# Changing an antibody Fv against the flagellar protein FliS, one variant at a time

The target is the bacterial flagellar protein FliS.

FliS: MQNYTTLNNRRPNMNPYLVKDILEATQQQLVIKLYDLAIVSCKKHELRKTNNAIQALIDALNFEEENASQIATGLFKLYKYCQDQMRNSNYPIVVRILSELRESWVSVFNNN

Starting antibody, VH and VL: VH: QVQLQQPGAELVKPGASVKLSCKASGYTFTSYSIHWVKQRPGRGLEWIGRIYAGSGSAAYNEKFKSKATLQVDKPSSTAYMQLSSLTSEDSAVYYCARHPTRSNMGLAYWGQGTTLTVSS VL: QAVVTQESALTTSPGETVTLTCRSSTGAVTDGNFPNWVQEKPDHLFTGLIGGTSKRLPGVPARFSGSLIGDKAALTITGGQTEDEAIYFCALVYNGVHVFGGGTKLTVL

Folding the sequences together gives this model.
């Protein structure tokens, strides 16, 4: 089973000027809510709710913008890894990854 | 409903250039890339490159970097691939293709292909 | 340079389940390679079946499913039909570059 350290892009460098390129335009306000939903449901060990919230984060990614495609790929890999870890009942690593990513988004939104 | 329309055939002479077209319909053209793929008998499929219709930014397989130039015309929802300095090795069927969604980089929707024949 | 390998040919019968595989020379196939499967029928008719590992495209019959099995991507046809006789290509994405397998000729007898 892969661990977090083998993903090579553990915490993508997010840039306020690339937010529109990373996310579908209408999803920016929902991102923090989706992280919070996923984190809370993961702490309750709710596989379906957690992985559905993570899937919504995946579906919000936009791979067409070349400036952000590497960041979007890194996020995609981390999100898929979290879904797999949920299926293996490895809840603490999922909470840690999603919390770190949430903080990165909050930092990006506040620095604008 | 997503459709990619290509001419069936093109006949050109060695040394010339040709511009192959791919007319898109059934979706917002500027939201997706158009990919180009080459097929020769017995040689399988080769990815040539892609162009993002929103920005006109293109990326190429290194093998085709000096052969192919990708362009889009937003008003007509049409992608173009120009092939230069044609030789018999360029005789092939050329397809355009698109991703299923913007969050999925697989090639889902395919044109019917244009058969390019390079002949004296 | 990444090489994508598929079975060259497989034979099945109507009603049988068959699984086609797609292997990467660089290691295990993951969702990050966006495994996708396309069907080629006579006269260069290409139809996308599966994109992004397992997402069935609109209009594709439910008997087609995609997955990751071990280190490979897989296309499973559950209850194959005579019209499923075709060549099946997989493609994997590496840093934005698409690489096709050699195709699997599926014969339905």
């Amino acid at each position: 089973m892969q661990n977090y350290t083998t993903l090579n892009n553990r915490r993508p460098n997010m840039n306020p000027y690339l937010v529109k390129d990373i996310l579908e335009a209408t999803q920016q306000q929902l991102v923090i809510k989706l992280y919070d939903l996923a984190i809370v449901s993961c702490k309750k060990h709710e596989l379906r709710k957690t992985n559905n919230a993570i899937q919504a984060l995946i579906d919000a990614l936009n791979f067409e913008e070349e400036n952000a495609s590497q960041i979007a790929t890194g996020l995609f890999k981390l999100y898929k890894y979290c879904q797999d870890q949920m299926r293996n009942s490895n809840y603490p690593i999922v909470v840690r990854i999603l919390s770190e990513l949430r903080e990165s988004w909050v930092s990006v939104f506040n620095n604008n | 409903q997503v459709q990619l329309q290509q001419p069936g055939a093109e006949l050109v002479k060695p040394g010339a250039s040709v511009k192959l077209s791919c007319k898109a319909s059934g979706y917002t053209f500027t939201s997706y890339s158009i990919h180009w793929v080459k097929q020769r008998p017995g040689r399988g499929l080769e990815w040539i490159g892609r162009i993002y219709a929103g920005s006109g930014s293109a990326a190429y397989n290194e093998k085709f970097k000096s052969k192919a130039t990708l362009q889009v015309d937003k008003p007509s929802s049409t992608a173009y691939m120009q092939l230069s300095s044609l030789t018999s090795e360029d005789s092939a069927v050329y397809y355009c293709a698109r991703h299923p969604t913007r969050s999925n980089m697989g090639l889902a929707y395919w044109g019917q292909g244009t058969t390019l024949t390079v002949s004296s | 340079q990444a090489v994508v390998t598929q079975e060259s040919a497989l034979t099945t019968s109507p009603g049988e389940t068959v699984t086609l595989t797609c292997r990467s020379s660089t290691g295990a196939v993951t969702d990050g390679n966006f495994p996708n499967w396309v069907q080629e029928k006579p006269d260069h008719l290409f139809t996308g079946l599966i994109g992004g590992t397992s997402k069935r495209l609109p209009g594709v019959p439910a008997r087609f499913s995609g997955s990751l099995i071990g280190d490979k991507a897989a296309l499973t046809i559950t209850g194959g039909q005579t019209e499923d006789e075709a060549i099946y290509f997989c493609a994997l994405v590496y840093n934005g570059v698409h690489v096709f397998g050699g195709g699997t000729k599926l014969t339905v007898l």

Every structure, contact and effect described here was computed, with effects read from how a structure prediction model scored the interface, and none was measured in a laboratory. Antibody residues carry the prefix H: or L: and, like those of FliS, are numbered sequentially along the chain.

## 1. H:Y52R

The first variant replaced a tyrosine in CDR-H2 with arginine. In the starting antibody, H:Y52 lay against FliS E64 and E65 and hydrogen-bonded to E65. The change swapped a neutral aromatic ring for a long, positively charged chain facing several acids.

The variant was expected to bind about as well as the starting antibody, which therefore stayed the parent sequence. H:R52 formed a salt bridge with FliS E66, packed against it, and hydrogen-bonded to the backbone of E64. Elsewhere, L:K55 gained a salt bridge with D59. The new charge pairing probably did no more than replace what the tyrosine had supplied.

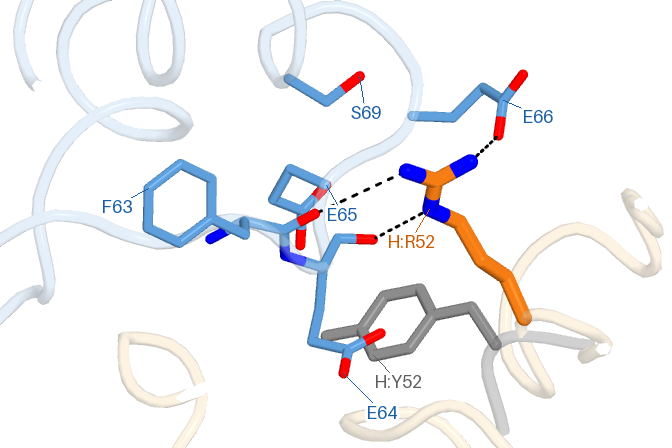
H:Y52R, with the old side chain in gray, the new one in orange and FliS residues F63, E64, E65, E66 and S69 in blue. These views use one predicted model apiece and draw its polar contacts as dashes; a bond that most other predictions lack is treated as absent in the text.

## 2. H:H99A

This change, in CDR-H3, cut a histidine down to alanine. H:H99 had made a hydrogen bond to FliS E64, and alanine's methyl group cannot make one.

The variant was expected to be a stronger binder than the parent sequence, and it became the new parent. H:A99 had only slight contact with E64, but H:Y32 in CDR-H1 now packed on that same glutamate. One cost appeared: L:D31 came close to FliS D84, another acid. A smaller residue at 99 may have left room for the tyrosine to reach E64, a contact that could outweigh the lost hydrogen bond.

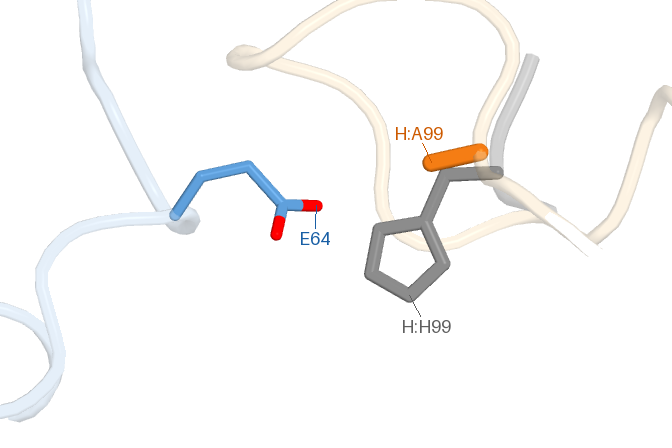
H:H99A beside FliS E64.

## 3. H:S103D

H:S103 sits further along CDR-H3, where its small side chain packed on FliS D59. The variant put aspartate there, adding a negative charge next to an acid.

It was expected to be a far weaker binder, so the parent sequence was kept. The model could not place this variant on FliS with any confidence, which leaves no new contacts to interpret. Repulsion between the two acids may have contributed.

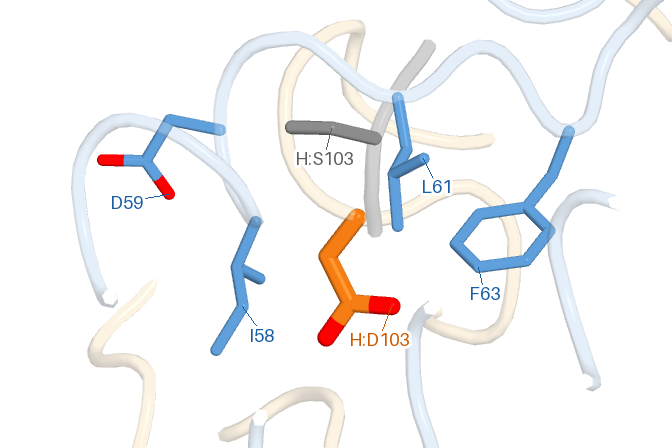
H:S103D laid onto the earlier design's pose, with FliS I58, D59, L61 and F63.

## 4. H:Y52V

Position 52 was changed again, this time to valine. In the current parent, H:Y52 packed across FliS E64, E65 and E66. Valine is smaller, with neither an aromatic ring nor a hydroxyl group.

This variant was expected to be a weaker binder than its parent, which was retained. H:V52 had only marginal contact with E64 and E66 and none with E65. H:R102 gained packing on E24, evidently without making up the difference. The likeliest reason is size: valine is too short to cover the surface that tyrosine covered.

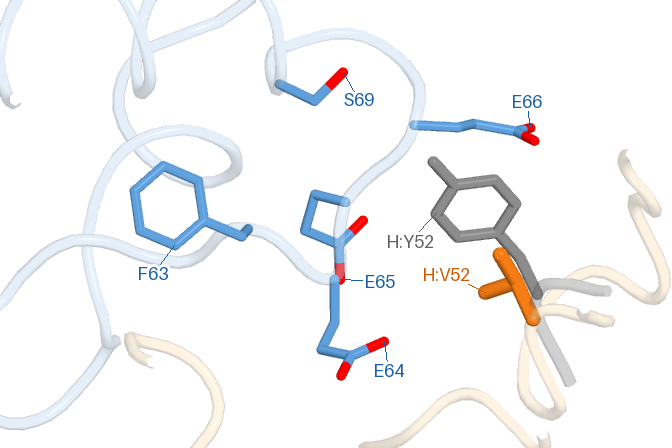
H:Y52V near FliS F63, E64, E65, E66 and S69.

## 5. H:R102Y

H:R102, in CDR-H3, was well connected. It formed a salt bridge with FliS E24, packed on N62 and E64, and shared a backbone-to-backbone hydrogen bond with F63. The change to tyrosine removed the positive charge and brought in a bulky ring.

The expected effect was a far weaker binder, and the parent sequence stood. Again the model gave no dependable placement, so the fate of the individual contacts is unknown. The broad ring may simply have fitted poorly at this point in the loop, though nothing in the prediction tests that idea.

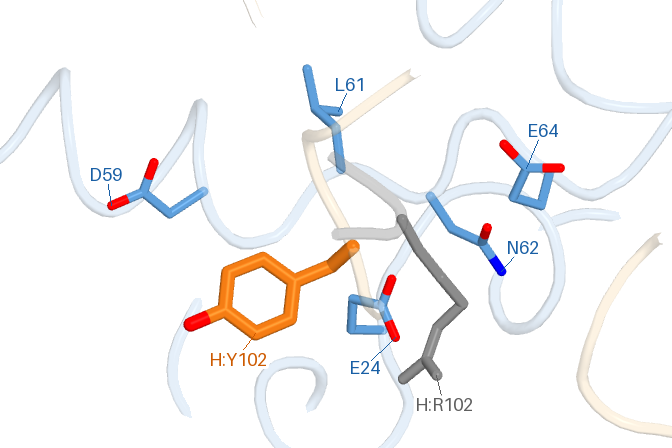
H:R102Y with FliS E24, D59, L61, N62 and E64.

## 6. H:Y52K

Lysine was the next residue placed at position 52, in place of the tyrosine that packed on FliS E64, E65 and E66. Like arginine, it offers a positive charge to this acidic stretch, but on a slimmer side chain.

The variant was expected to be a weaker binder, and the parent sequence was not replaced. H:K52 did form a salt bridge with E66 and packed on E64. It no longer touched E65, however, and H:Y32 lost its packing on E64, while H:R102 gained contact with E24. The salt bridge probably did not repay the loss of tyrosine's broad contact surface.

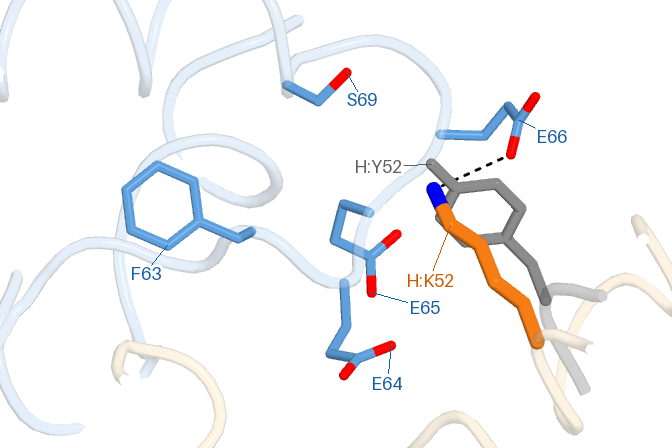
H:Y52K near FliS F63, E64, E65, E66 and S69.

## 7. H:A99N

Here the alanine introduced at position 99 became asparagine. H:A99 made only faint contact with FliS E64, and asparagine is a polar residue able to hydrogen-bond with it.

The hydrogen bond to E64 did form, yet the variant was expected to be a weaker binder than the parent sequence, which was carried forward. H:Y32 no longer packed on E64. Two other shifts looked favorable: H:R102 packed on E24, and L:D31 was no longer close to D84. As with the original histidine, a larger polar residue at 99 came with a hydrogen bond but without the tyrosine contact, which may be the more valuable of the two.

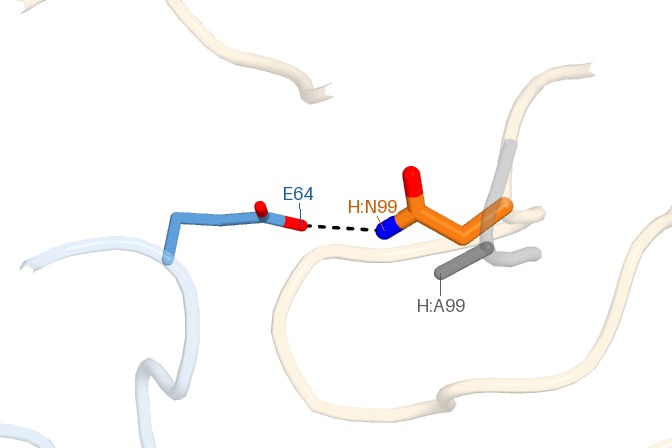
H:A99N beside FliS E64.

## 8. H:S103Y

The serine that packed on FliS D59 was replaced with tyrosine, a much larger residue that is aromatic but uncharged.

The variant was expected to be a far weaker binder, leaving the parent sequence in place. No reliable arrangement of the two proteins emerged, so there are no contacts to compare. Charge repulsion cannot explain this result as it might for aspartate; the bulk of the ring is a more plausible obstacle.

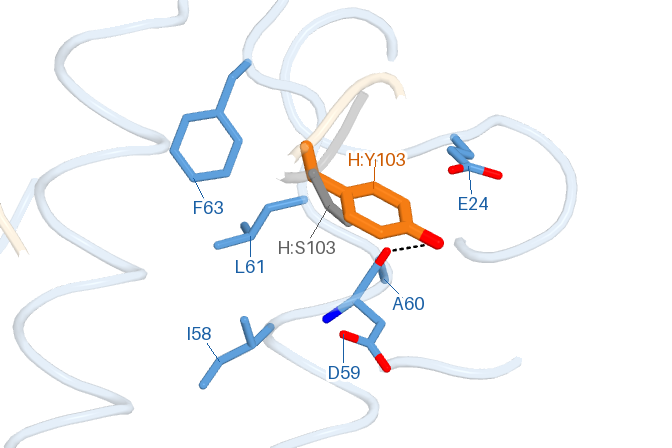
H:S103Y with FliS E24, I58, D59, A60, L61 and F63.

## 9. H:S31K and L:G32M

Two changes were made together. In CDR-H1, H:S31, which just reached FliS E64, became lysine. In CDR-L1, L:G32, which has no side chain and grazed F76 and K77, became methionine.

The double variant was expected to be a stronger binder and became the new parent. L:M32 packed on F76 and K77, whereas H:K31 touched E64 no more than serine had. H:R102 also gained packing on E24, H:S103 gained packing on L61, and L:D31 moved out of D84's neighborhood. The methionine's new nonpolar contact is a reasonable candidate for the gain, but the changes were never separated, so the credit cannot be assigned.

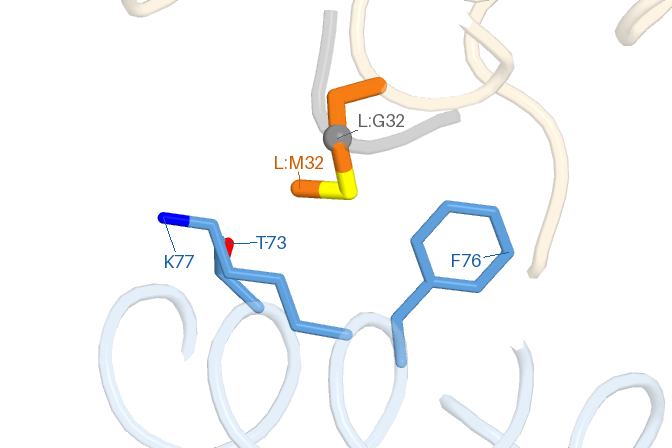
L:G32M with FliS T73, F76 and K77.

## 10. H:S103P

In the new parent, H:S103 packed on both FliS D59 and L61. Proline, the replacement, is compact and uncharged but lacks serine's hydroxyl group.

This was expected to be a far weaker binder, and the parent sequence was unchanged. The predicted complex was too uncertain to yield contacts. Proline is neither acidic nor especially bulky, so the explanations offered for aspartate and tyrosine do not carry over, and the cause remains open.

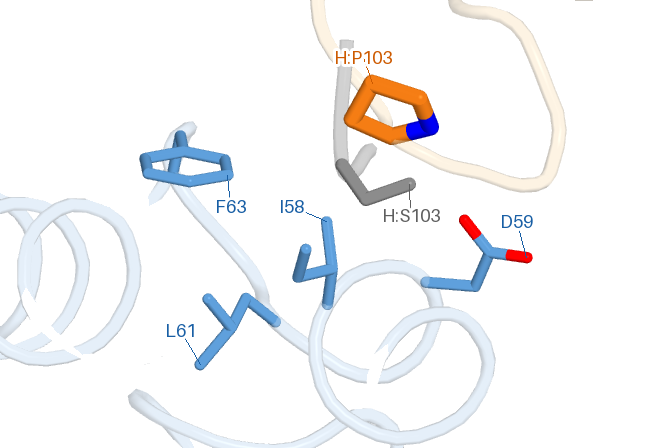
H:S103P with FliS I58, D59, L61 and F63.

## 11. H:S33N

H:S33 in CDR-H1 bonded to FliS E64 twice, once through its own backbone and once through its side chain. Asparagine kept the position polar while making the side chain larger.

The variant was expected to be a stronger binder, and it replaced the parent sequence. Both hydrogen bonds to E64 persisted. H:N33 added a side-chain hydrogen bond to the backbone of E64 and also packed on that residue. The longer polar side chain probably helped by engaging E64 more fully.

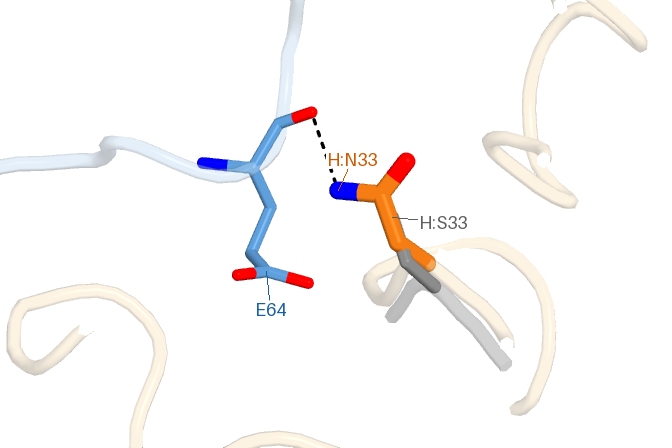
H:S33N beside FliS E64.

## 12. H:S103Y, in the current parent

Tyrosine was tested again at position 103, now in the sequence carrying H:K31, H:N33 and L:M32. The serine it replaced packed on FliS D59.

Once more the variant was expected to be a far weaker binder, and the parent sequence remained. The model again failed to settle on a trustworthy placement. The altered surroundings did not rescue tyrosine, which is consistent with the ring being too large for this spot.

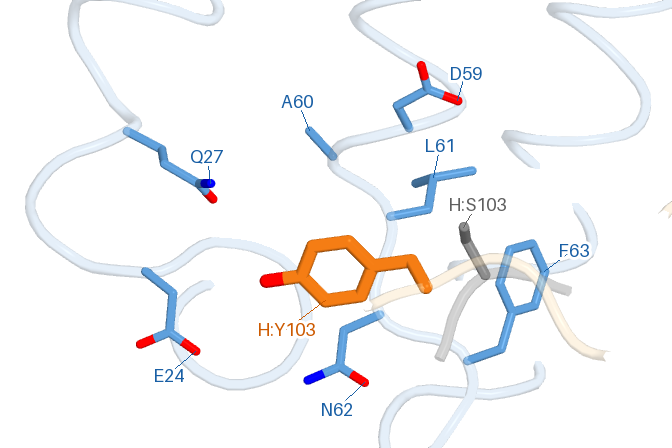
H:S103Y with FliS E24, Q27, D59, A60, L61, N62 and F63.

## 13. H:R102P

Position 102 was revisited with proline. In this parent, H:R102 packed on FliS N62 and E64 and kept its backbone-to-backbone hydrogen bond with F63. Proline is smaller and carries no charge.

The variant was expected to be a stronger binder and became the parent sequence. H:P102 kept the packing on N62 and the backbone bond with F63, but gave up contact with E64. Next to it, H:S103 gained a backbone-to-backbone hydrogen bond with L61. That added bond may explain part of the gain; the arginine's charge, at least, seems not to have been essential.

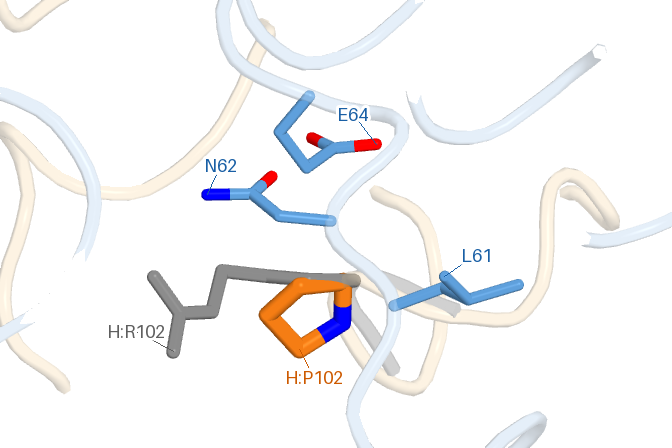
H:R102P with FliS L61, N62 and E64.

## 14. H:Y32F and L:F34L

The last variant combined two changes. H:Y32, which packed on FliS E64, lost its hydroxyl group by becoming phenylalanine. L:F34, which packed on F63 and F76, became leucine, which is nonpolar but not aromatic.

Together they were expected to make a far weaker binder, so the parent sequence stood. H:F32 still packed on E64, while L:L34 kept F76 and lost F63, and the whole antibody shifted on the target. Losing the aromatic contact with F63 may have mattered, but the two changes cannot be told apart.

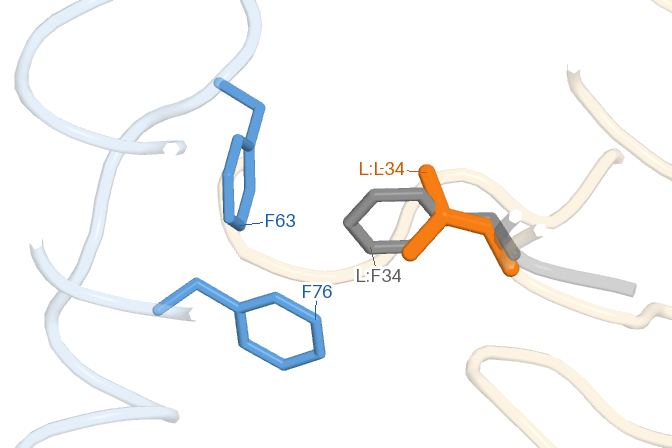
L:F34L with FliS F63 and F76.

## The final sequence

The best design was the H:R102P variant, which carried H:S31K, H:S33N, H:H99A, H:R102P and L:G32M. It was expected to be a far stronger binder than the starting antibody, and its predicted interface was confident.

Final antibody, VH and VL: VH: QVQLQQPGAELVKPGASVKLSCKASGYTFTKYNIHWVKQRPGRGLEWIGRIYAGSGSAAYNEKFKSKATLQVDKPSSTAYMQLSSLTSEDSAVYYCARAPTPSNMGLAYWGQGTTLTVSS VL: QAVVTQESALTTSPGETVTLTCRSSTGAVTDMNFPNWVQEKPDHLFTGLIGGTSKRLPGVPARFSGSLIGDKAALTITGGQTEDEAIYFCALVYNGVHVFGGGTKLTVL

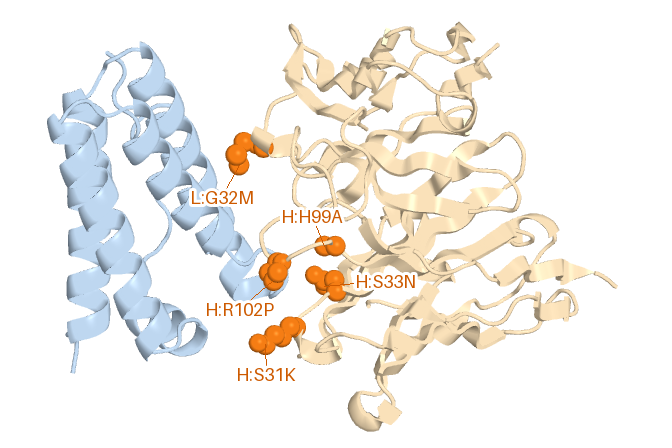
The whole final complex, with FliS in pale blue, the antibody in pale orange and the side chains that differ from the start as orange spheres.

## What FliS wants from a binder

The predictions favor a heavy chain that surrounds E64 with polar and aromatic contacts. Position 33 wants a polar side chain long enough to hydrogen-bond and pack, and asparagine did better than serine. Position 52 favors tyrosine: valine and lysine were weaker, and arginine only matched it in the starting antibody. Acids on the target do not guarantee that a positive charge will pay. Position 99 favors small alanine over histidine or asparagine, even though both of those hydrogen-bonded to E64.

In CDR-H3, serine at 103 is best left alone, since aspartate, tyrosine and proline were all predicted to be far worse. Position 102 accepted proline but not tyrosine, so its neighbor's intolerance does not extend to it.

The light chain meets a more nonpolar patch around F63 and F76. Methionine at L:32 and phenylalanine at L:34 both suit it on paper, though each was tested only alongside another change. L:D31, which formed a salt bridge with K80 in the final design, was never varied, so its importance remains untested.